# Design review: a minibinder against a DUF433 domain-containing protein

The target was a DUF433 domain-containing protein: MAQRKPSIKTKRGNPSTHEMVREIYEGKVYEYYPLGEYVVAARGVCGGRPTPKYTRMDARWVIGYLKLGRTAEDLAAAHGVPVEAIHEVVKLQSAYDYEKSYV

The starting binder was: MEEKEKEEKEEVINEIKDELDDMAYEAIESILKVAEKSGKPKKEEVLKILDEINQFVDQIMENPDPEELIESMKEFEKELKELLKSIQ

Co-folded model of the target and the binder:
Amino acid sequence: MAQRKPSIKTKRGNPSTHEMVREIYEGKVYEYYPLGEYVVAARGVCGGRPTPKYTRMDARWVIGYLKLGRTAEDLAAAHGVPVEAIHEVVKLQSAYDYEKSYV
Amino acid sequence: MEEKEKEEKEEVINEIKDELDDMAYEAIESILKVAEKSGKPKKEEVLKILDEINQFVDQIMENPDPEELIESMKEFEKELKELLKSIQ
Repeated sequence: MAQRKPSIKTKRGNPSTHEMVREIYEGKVYEYYPLGEYVVAARGVCGGRPTPKYTRMDARWVIGYLKLGRTAEDLAAAHGVPVEAIHEVVKLQSAYDYEKSYV
Repeated sequence: MEEKEKEEKEEVINEIKDELDDMAYEAIESILKVAEKSGKPKKEEVLKILDEINQFVDQIMENPDPEELIESMKEFEKELKELLKSIQ
């Protein structure tokens, strides 16, 4: 295998708004709430909006690229995430925005 | 007491990063709205602009120094304002 794109999965568990996961990523603390298999609300990232783990790709950026003709596969490859993460962040952003509007 | 001060400093840094992300997001949203409404810039150029914004944000975020982070954010804001002016 000449090239490897690691799967960046969140730690499995029940989604929790009160239970933050802590990891060391590239020598730094990475703190997040898992929102799905690949998508997190990470501390210090996009105001806590859903993003694929280890990225700053919120759903609005993803949707914008898709509308402009970039494929989900191209986005995933360019950012080192599974294509499923692209689909997941778009799905989860809609649910996230709905809950914030009812604060 | 020391733990509390350390946590407060980390919160300030995270707030700066969140503000940078929000700034980039607002610019991208404005660019997308202009392109959708007027058809200019064309899709290929909009994609390049979004790529450049995202790359610049990533570079700024790698800076470990809060003072340099703030300075880079101010510079980024200035460049975003010029960009938005140029496409409207």

All structures and binding outcomes described here were predicted by computation, and none was measured.

## Design 1: D51E

With D51E, predicted binding decreased relative to the starting design. D51, on the binder's second helix, had formed a salt bridge with target R70 and hydrogen-bonded to target Y65. Glutamate kept only the backbone hydrogen bond to Y65. Since the charge was unchanged, the extra methylene probably carried the carboxylate out of position. The starting design remained the running best.

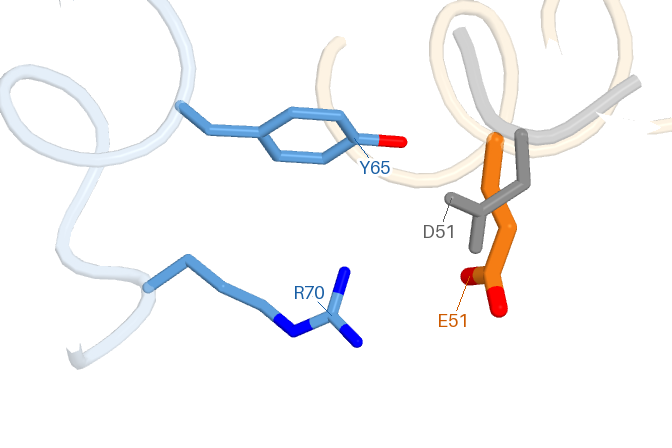
D51E beside target Y65 and R70, with the old side chain in gray, the new one in orange and target residues in blue. In every panel, a dashed line is a polar contact in that particular model; the text counts only contacts that most of the models share.

## Design 2: N14H and D21Y

The design carrying N14H and D21Y was predicted to underperform the running best by a wide margin. On the binder's first helix, N14 had rested against target G44, while D21 had hydrogen-bonded to the backbone of target C46 and paired with target R56. The variant could not be placed reliably, so its contacts were unknown. Replacing a small, well-paired acid with a neutral ring was a plausible cause, but the two mutations were not separated. Neither was kept.

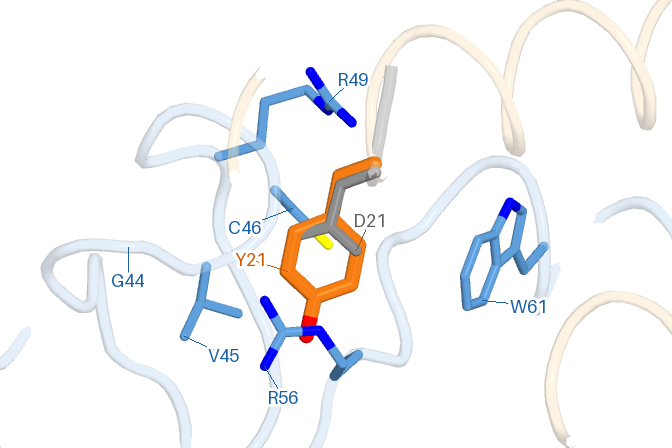
D21Y, with the variant laid onto the earlier design's pose, near target G44, V45, C46, R49, R56 and W61.

## Design 3: E7Y

The binder was changed by E7Y, with no net effect on modelled binding. Neither glutamate nor tyrosine at this early position in the first helix made a lasting contact with the target, which probably explained why so different a side chain mattered so little. E7 was retained.

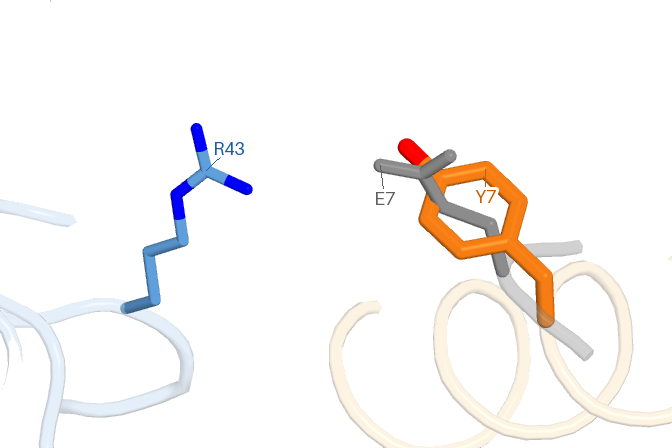
E7Y shown with target R43.

## Design 4: D51M

The D51M variant's predicted grip on the target was looser than that of the running best. Methionine lay against target Y65 but gave up aspartate's hydrogen bonding to that residue and its salt bridge with target R70. Nonpolar contact alone appeared to be a poor exchange for those polar interactions, and the mutation was dropped.

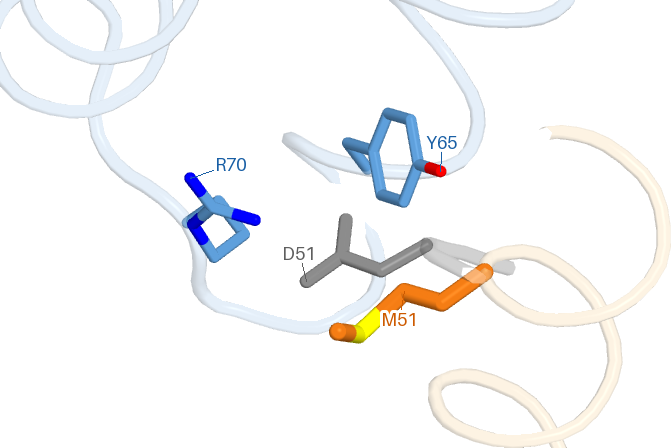
D51M beside target Y65 and R70.

## Design 5: L50F

For L50F, computed binding showed essentially no change. On the second helix, phenylalanine preserved leucine's packing and backbone hydrogen bond with target Y65 and also reached target L68. Elsewhere, binder K17 came against target R56, while binder D18 lost its hydrogen bond to the backbone of target V45. The gains and the loss may have cancelled out. The starting design stayed the running best.

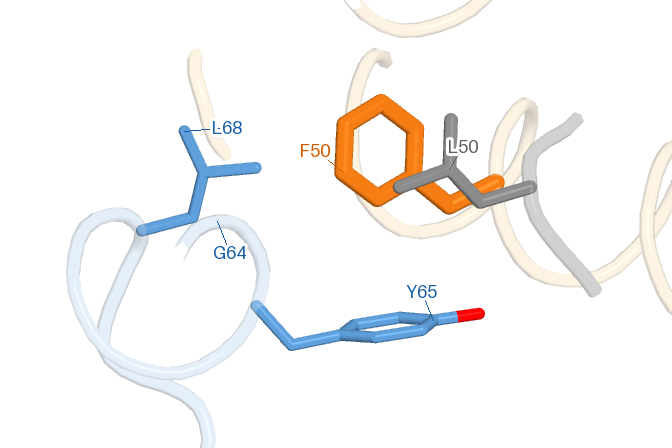
L50F with target G64, Y65 and L68.

## Design 6: M61A

On assessment, M61A far outperformed the running best in predicted binding. Both methionine and alanine at this second-helix position touched target R56. With alanine, binder K17 also settled against R56, and binder E62 gained a backbone hydrogen bond with target K28.

The long methionine may have crowded this end of the interface, whereas alanine, small and well suited to a helix, could have allowed a closer fit. M61A was carried forward in the new running best.

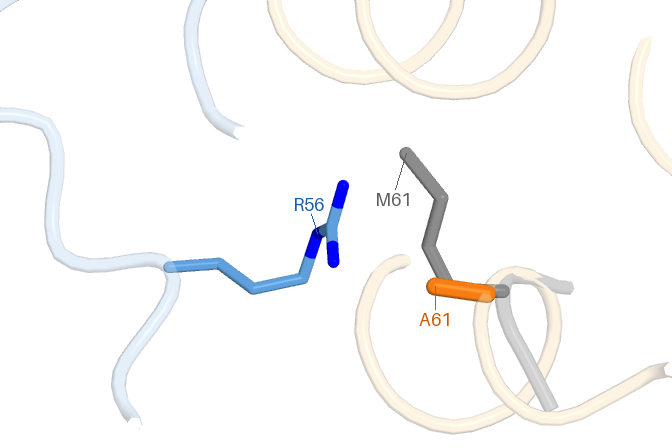
M61A next to target R56.

## Design 7: D21E

Adding D21E to the M61A design brought a large impairment in predicted binding. Glutamate kept the salt bridge with target R56 but lost aspartate's contact with target C46, including the hydrogen bond to its backbone. The binder also shifted: its D18 let go of target G44 and V45 and engaged C46 and R56, and its A61 parted from R56.

Charge alone was evidently not enough, and the shorter acid seemed to hold the helix in better register with the target loop. D21 was retained.

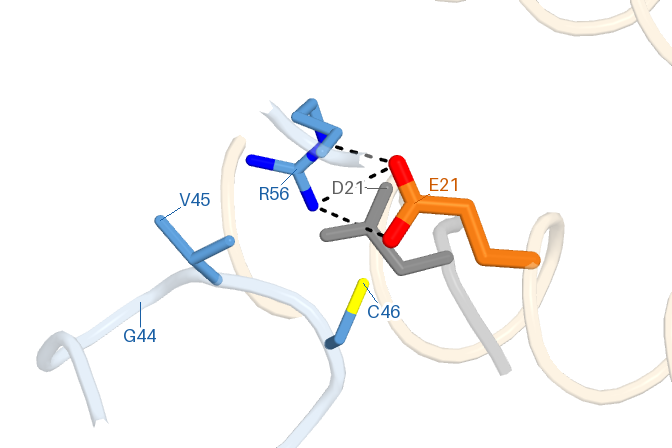
D21E with target G44, V45, C46 and R56.

## Design 8: I28G and L50F

With I28G and L50F together, the modelled grip on the target was tighter than before. Binder I28, on the first helix, had leaned on target W61, which glycine hardly reached. From the second helix, F50 now met W61 as well as target Y65 and L68, and binder I53 also gained contact with W61.

Removing the branched side chain may have made room for the second helix to close around the tryptophan. L50F alone had been neutral, but that was before M61A, and I28G was never tried alone, so the gain could be assigned only to the pair. Both joined M61A in the running best.

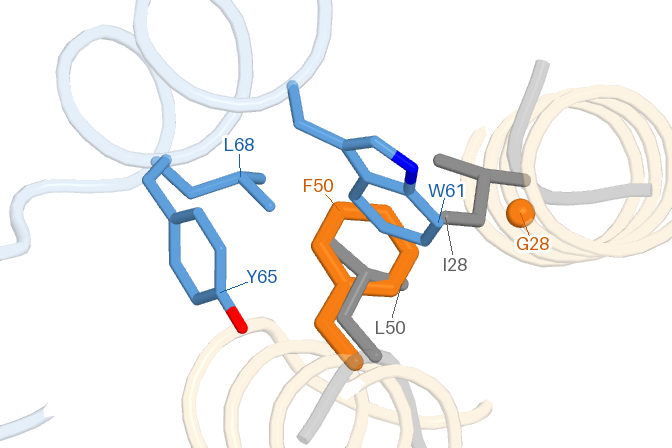
L50F and I28G with target W61, Y65 and L68.

## Design 9: D21E on the I28G, L50F, M61A background

When D21E was made on the updated running best, predicted binding decreased. This time glutamate preserved the interactions with both target C46 and R56, and binder D22 gained a salt bridge with target R60. Yet the binder again moved, separating its D18 from target G44 and V45 and its A61 from R56. The same losses on both backgrounds suggested that the longer acid could be accommodated only by displacing its neighbours. The mutation was set aside.

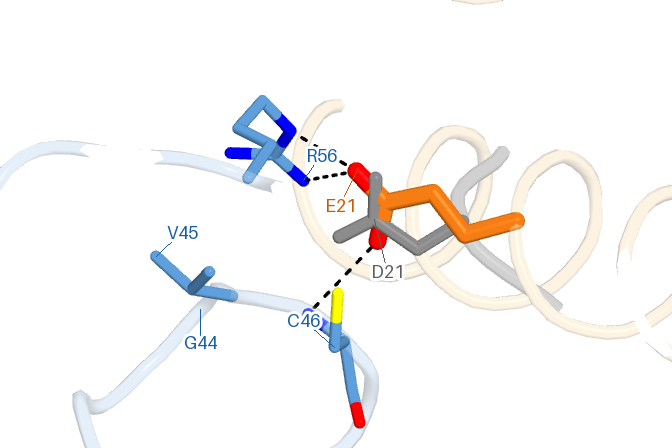
D21E on this background, beside target G44, V45, C46 and R56.

## Design 10: N54L

The N54L design outperformed the running best in the predictions. Asparagine, on the second helix, had touched target W61 and H79 and hydrogen-bonded to target Y65. Leucine gave up that bond and nestled among target M57, W61, Y65 and H79. Nearby, binder D51 added packing against Y65 and a hydrogen bond to H79.

A site lined by methionine and aromatic rings probably suited a hydrophobic side chain better than an amide of similar size. N54L was carried forward.

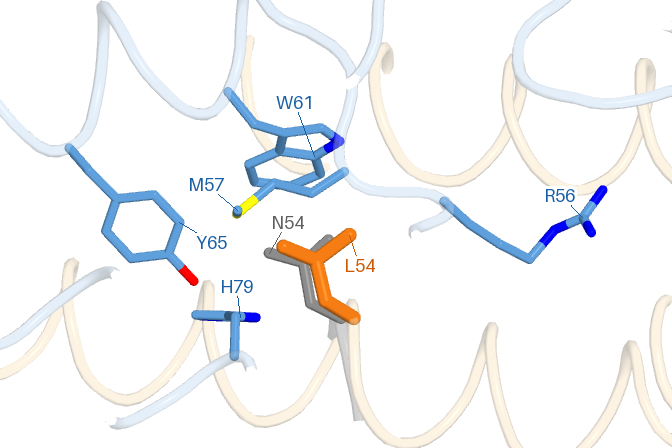
N54L among target R56, M57, W61, Y65 and H79.

## Design 11: L32F

The binder was changed by L32F, and what followed was a severe impairment of predicted binding. L32, on the first helix, had sat against target L68. No dependable binding arrangement emerged with phenylalanine, so the explanation that its rigid ring was too bulky for the space remained an inference. The running best kept L32.

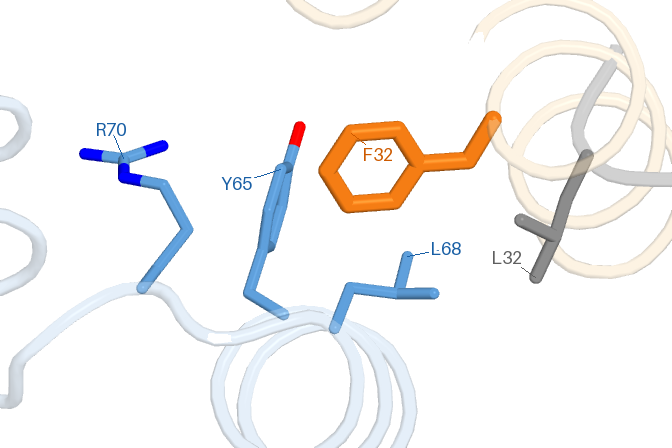
L32F near target Y65, L68 and R70.

## Design 12: K17R

The K17R variant's expected hold on the target was about the same as before. Lysine, on the first helix, had touched target R56 and lain close to the positive charges of both that residue and target K28. Arginine did likewise, presumably leaving any repulsion unrelieved. The mutation was not adopted.

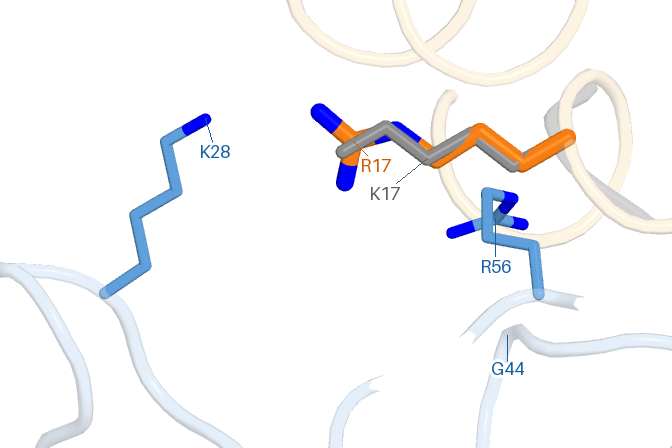
K17R with target K28, G44 and R56.

## Design 13: A35G

For A35G, the computed change in binding was a large decrease. Neither residue at this first-helix position held a steady contact with the target. The only other difference was that binder K17 no longer lay near the like charges of target K28 and R56, so the contacts did not explain the result. Glycine's flexibility may have destabilized the helix or its packing within the binder. A35 was retained.

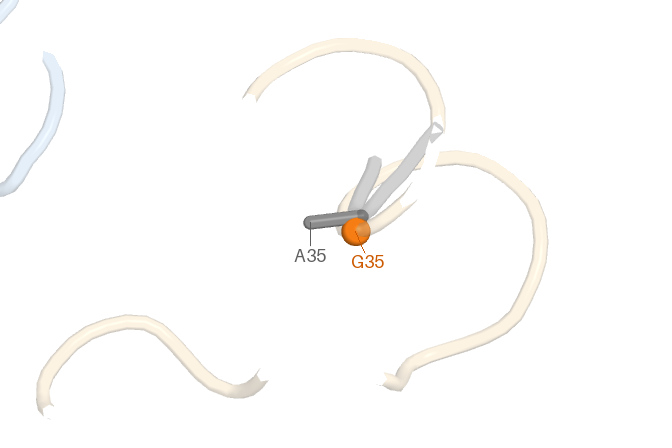
A35G, with the old binder laid onto the new pose and no target residue close enough to be drawn.

## Design 14: L47I

The binder carrying L47I was predicted to perform like the running best. Leucine and isoleucine at this second-helix position both lay against target Y65, L68 and R70, suggesting that the patch tolerated different branching in a hydrophobic side chain of the same size. The running best was unchanged.

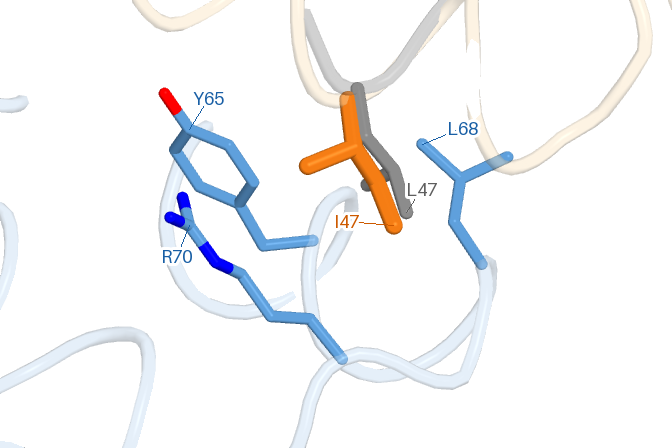
L47I beside target Y65, L68 and R70.

## Design 15: L32F and E36M

Introducing L32F together with E36M greatly impaired modelled binding. Binder L32 had contacted target L68, while E36, a turn further along the helix, had no regular partner on the target. The variant's position on the target was too uncertain to give contacts. L32F had produced a similar result alone and was the likely cause, with no sign of rescue by E36M. Both were discarded.

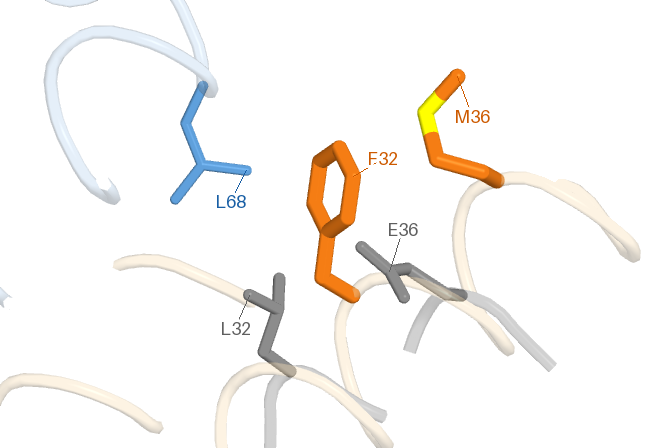
L32F and E36M with target L68.

## Design 16: N14I and Y25L

With N14I and Y25L, the predicted grip was looser than that of the running best. On the first helix, I14 kept the contact with target G44 and added R43, while L25 kept those with target R60 and W61 and added D58. Binder E29 gained a salt bridge with R60 and binder F50 reached target G64. Meanwhile, binder D51 lost its packing against target Y65, and binder K17 drew away from the target's nearby positive charges.

These contacts did not clearly account for the decline. Tyrosine's flat ring may have suited the arginine and tryptophan better than leucine did, but neither mutation was isolated. Neither was carried forward.

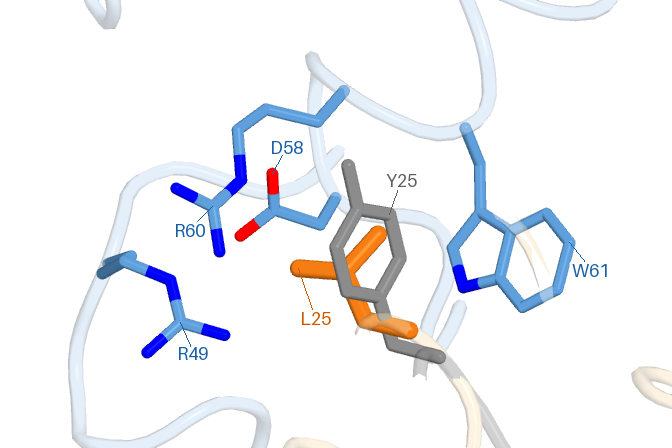
Y25L with target R49, D58, R60 and W61.

## Design 17: D51Y

With D51Y, predicted binding decreased sharply. In the running best, binder D51 had hydrogen-bonded to target Y65 and H79 and paired with target R70, whereas the tyrosine variant yielded no trustworthy placement. As with glutamate and methionine, the result suggested that this site needed both the charge and the short reach of aspartate. D51 was retained.

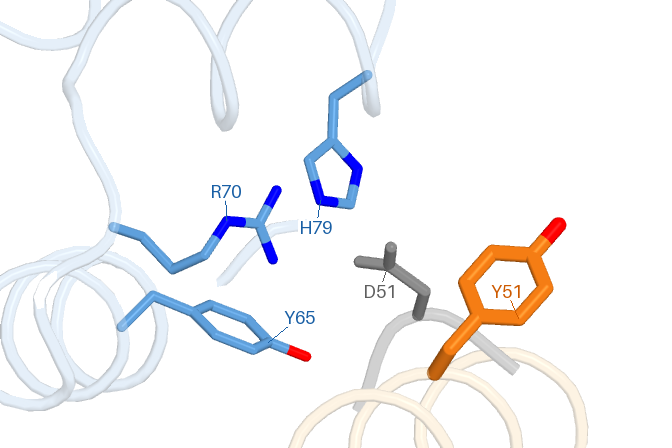
D51Y near target Y65, R70 and H79.

## The final design: I28G, L50F, N54L and M61A

The best design overall was design 10, which combined I28G, L50F, N54L and M61A. It was predicted to bind far better than the starting binder, and its interface was modelled with confidence.

Its sequence was: MEEKEKEEKEEVINEIKDELDDMAYEAGESILKVAEKSGKPKKEEVLKIFDEILQFVDQIAENPDPEELIESMKEFEKELKELLKSIQ

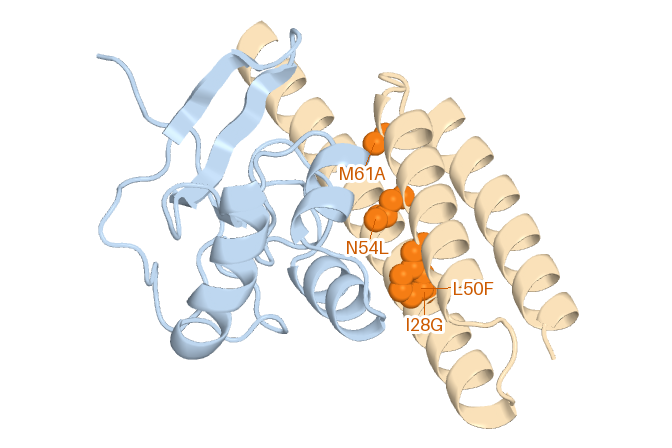
The whole final complex, with the target in pale blue, the binder in pale orange and the side chains that differ from the start as orange spheres.

## What the predictions favored for this target

The predictions favored short acids at two polar sites. Binder D21 linked the backbone of target C46 with target R56, alongside binder D18 on the same loop and binder D22 at target R49. Binder D51 engaged target Y65, R70 and H79. Even glutamate lowered predicted binding at positions 21 and 51.

The target's helical surface around W61, Y65 and L68 favored hydrophobic partners. Leucine at binder position 54 was the clearest case, and position 47 accepted either leucine or isoleucine. F50 improved predicted binding only as a pair with G28. Opposite target R56, binder position 61 did much better with a small alanine than with methionine.

The changes to avoid were longer or neutral side chains in place of binder D21 and D51, phenylalanine at position 32, the N14I and Y25L combination, and glycine at position 35, even though that position lay away from the target. Overall, the models favored a binder with well-placed aspartates flanking a closely fitted hydrophobic patch, and added bulk or added contacts did not by themselves improve predicted binding.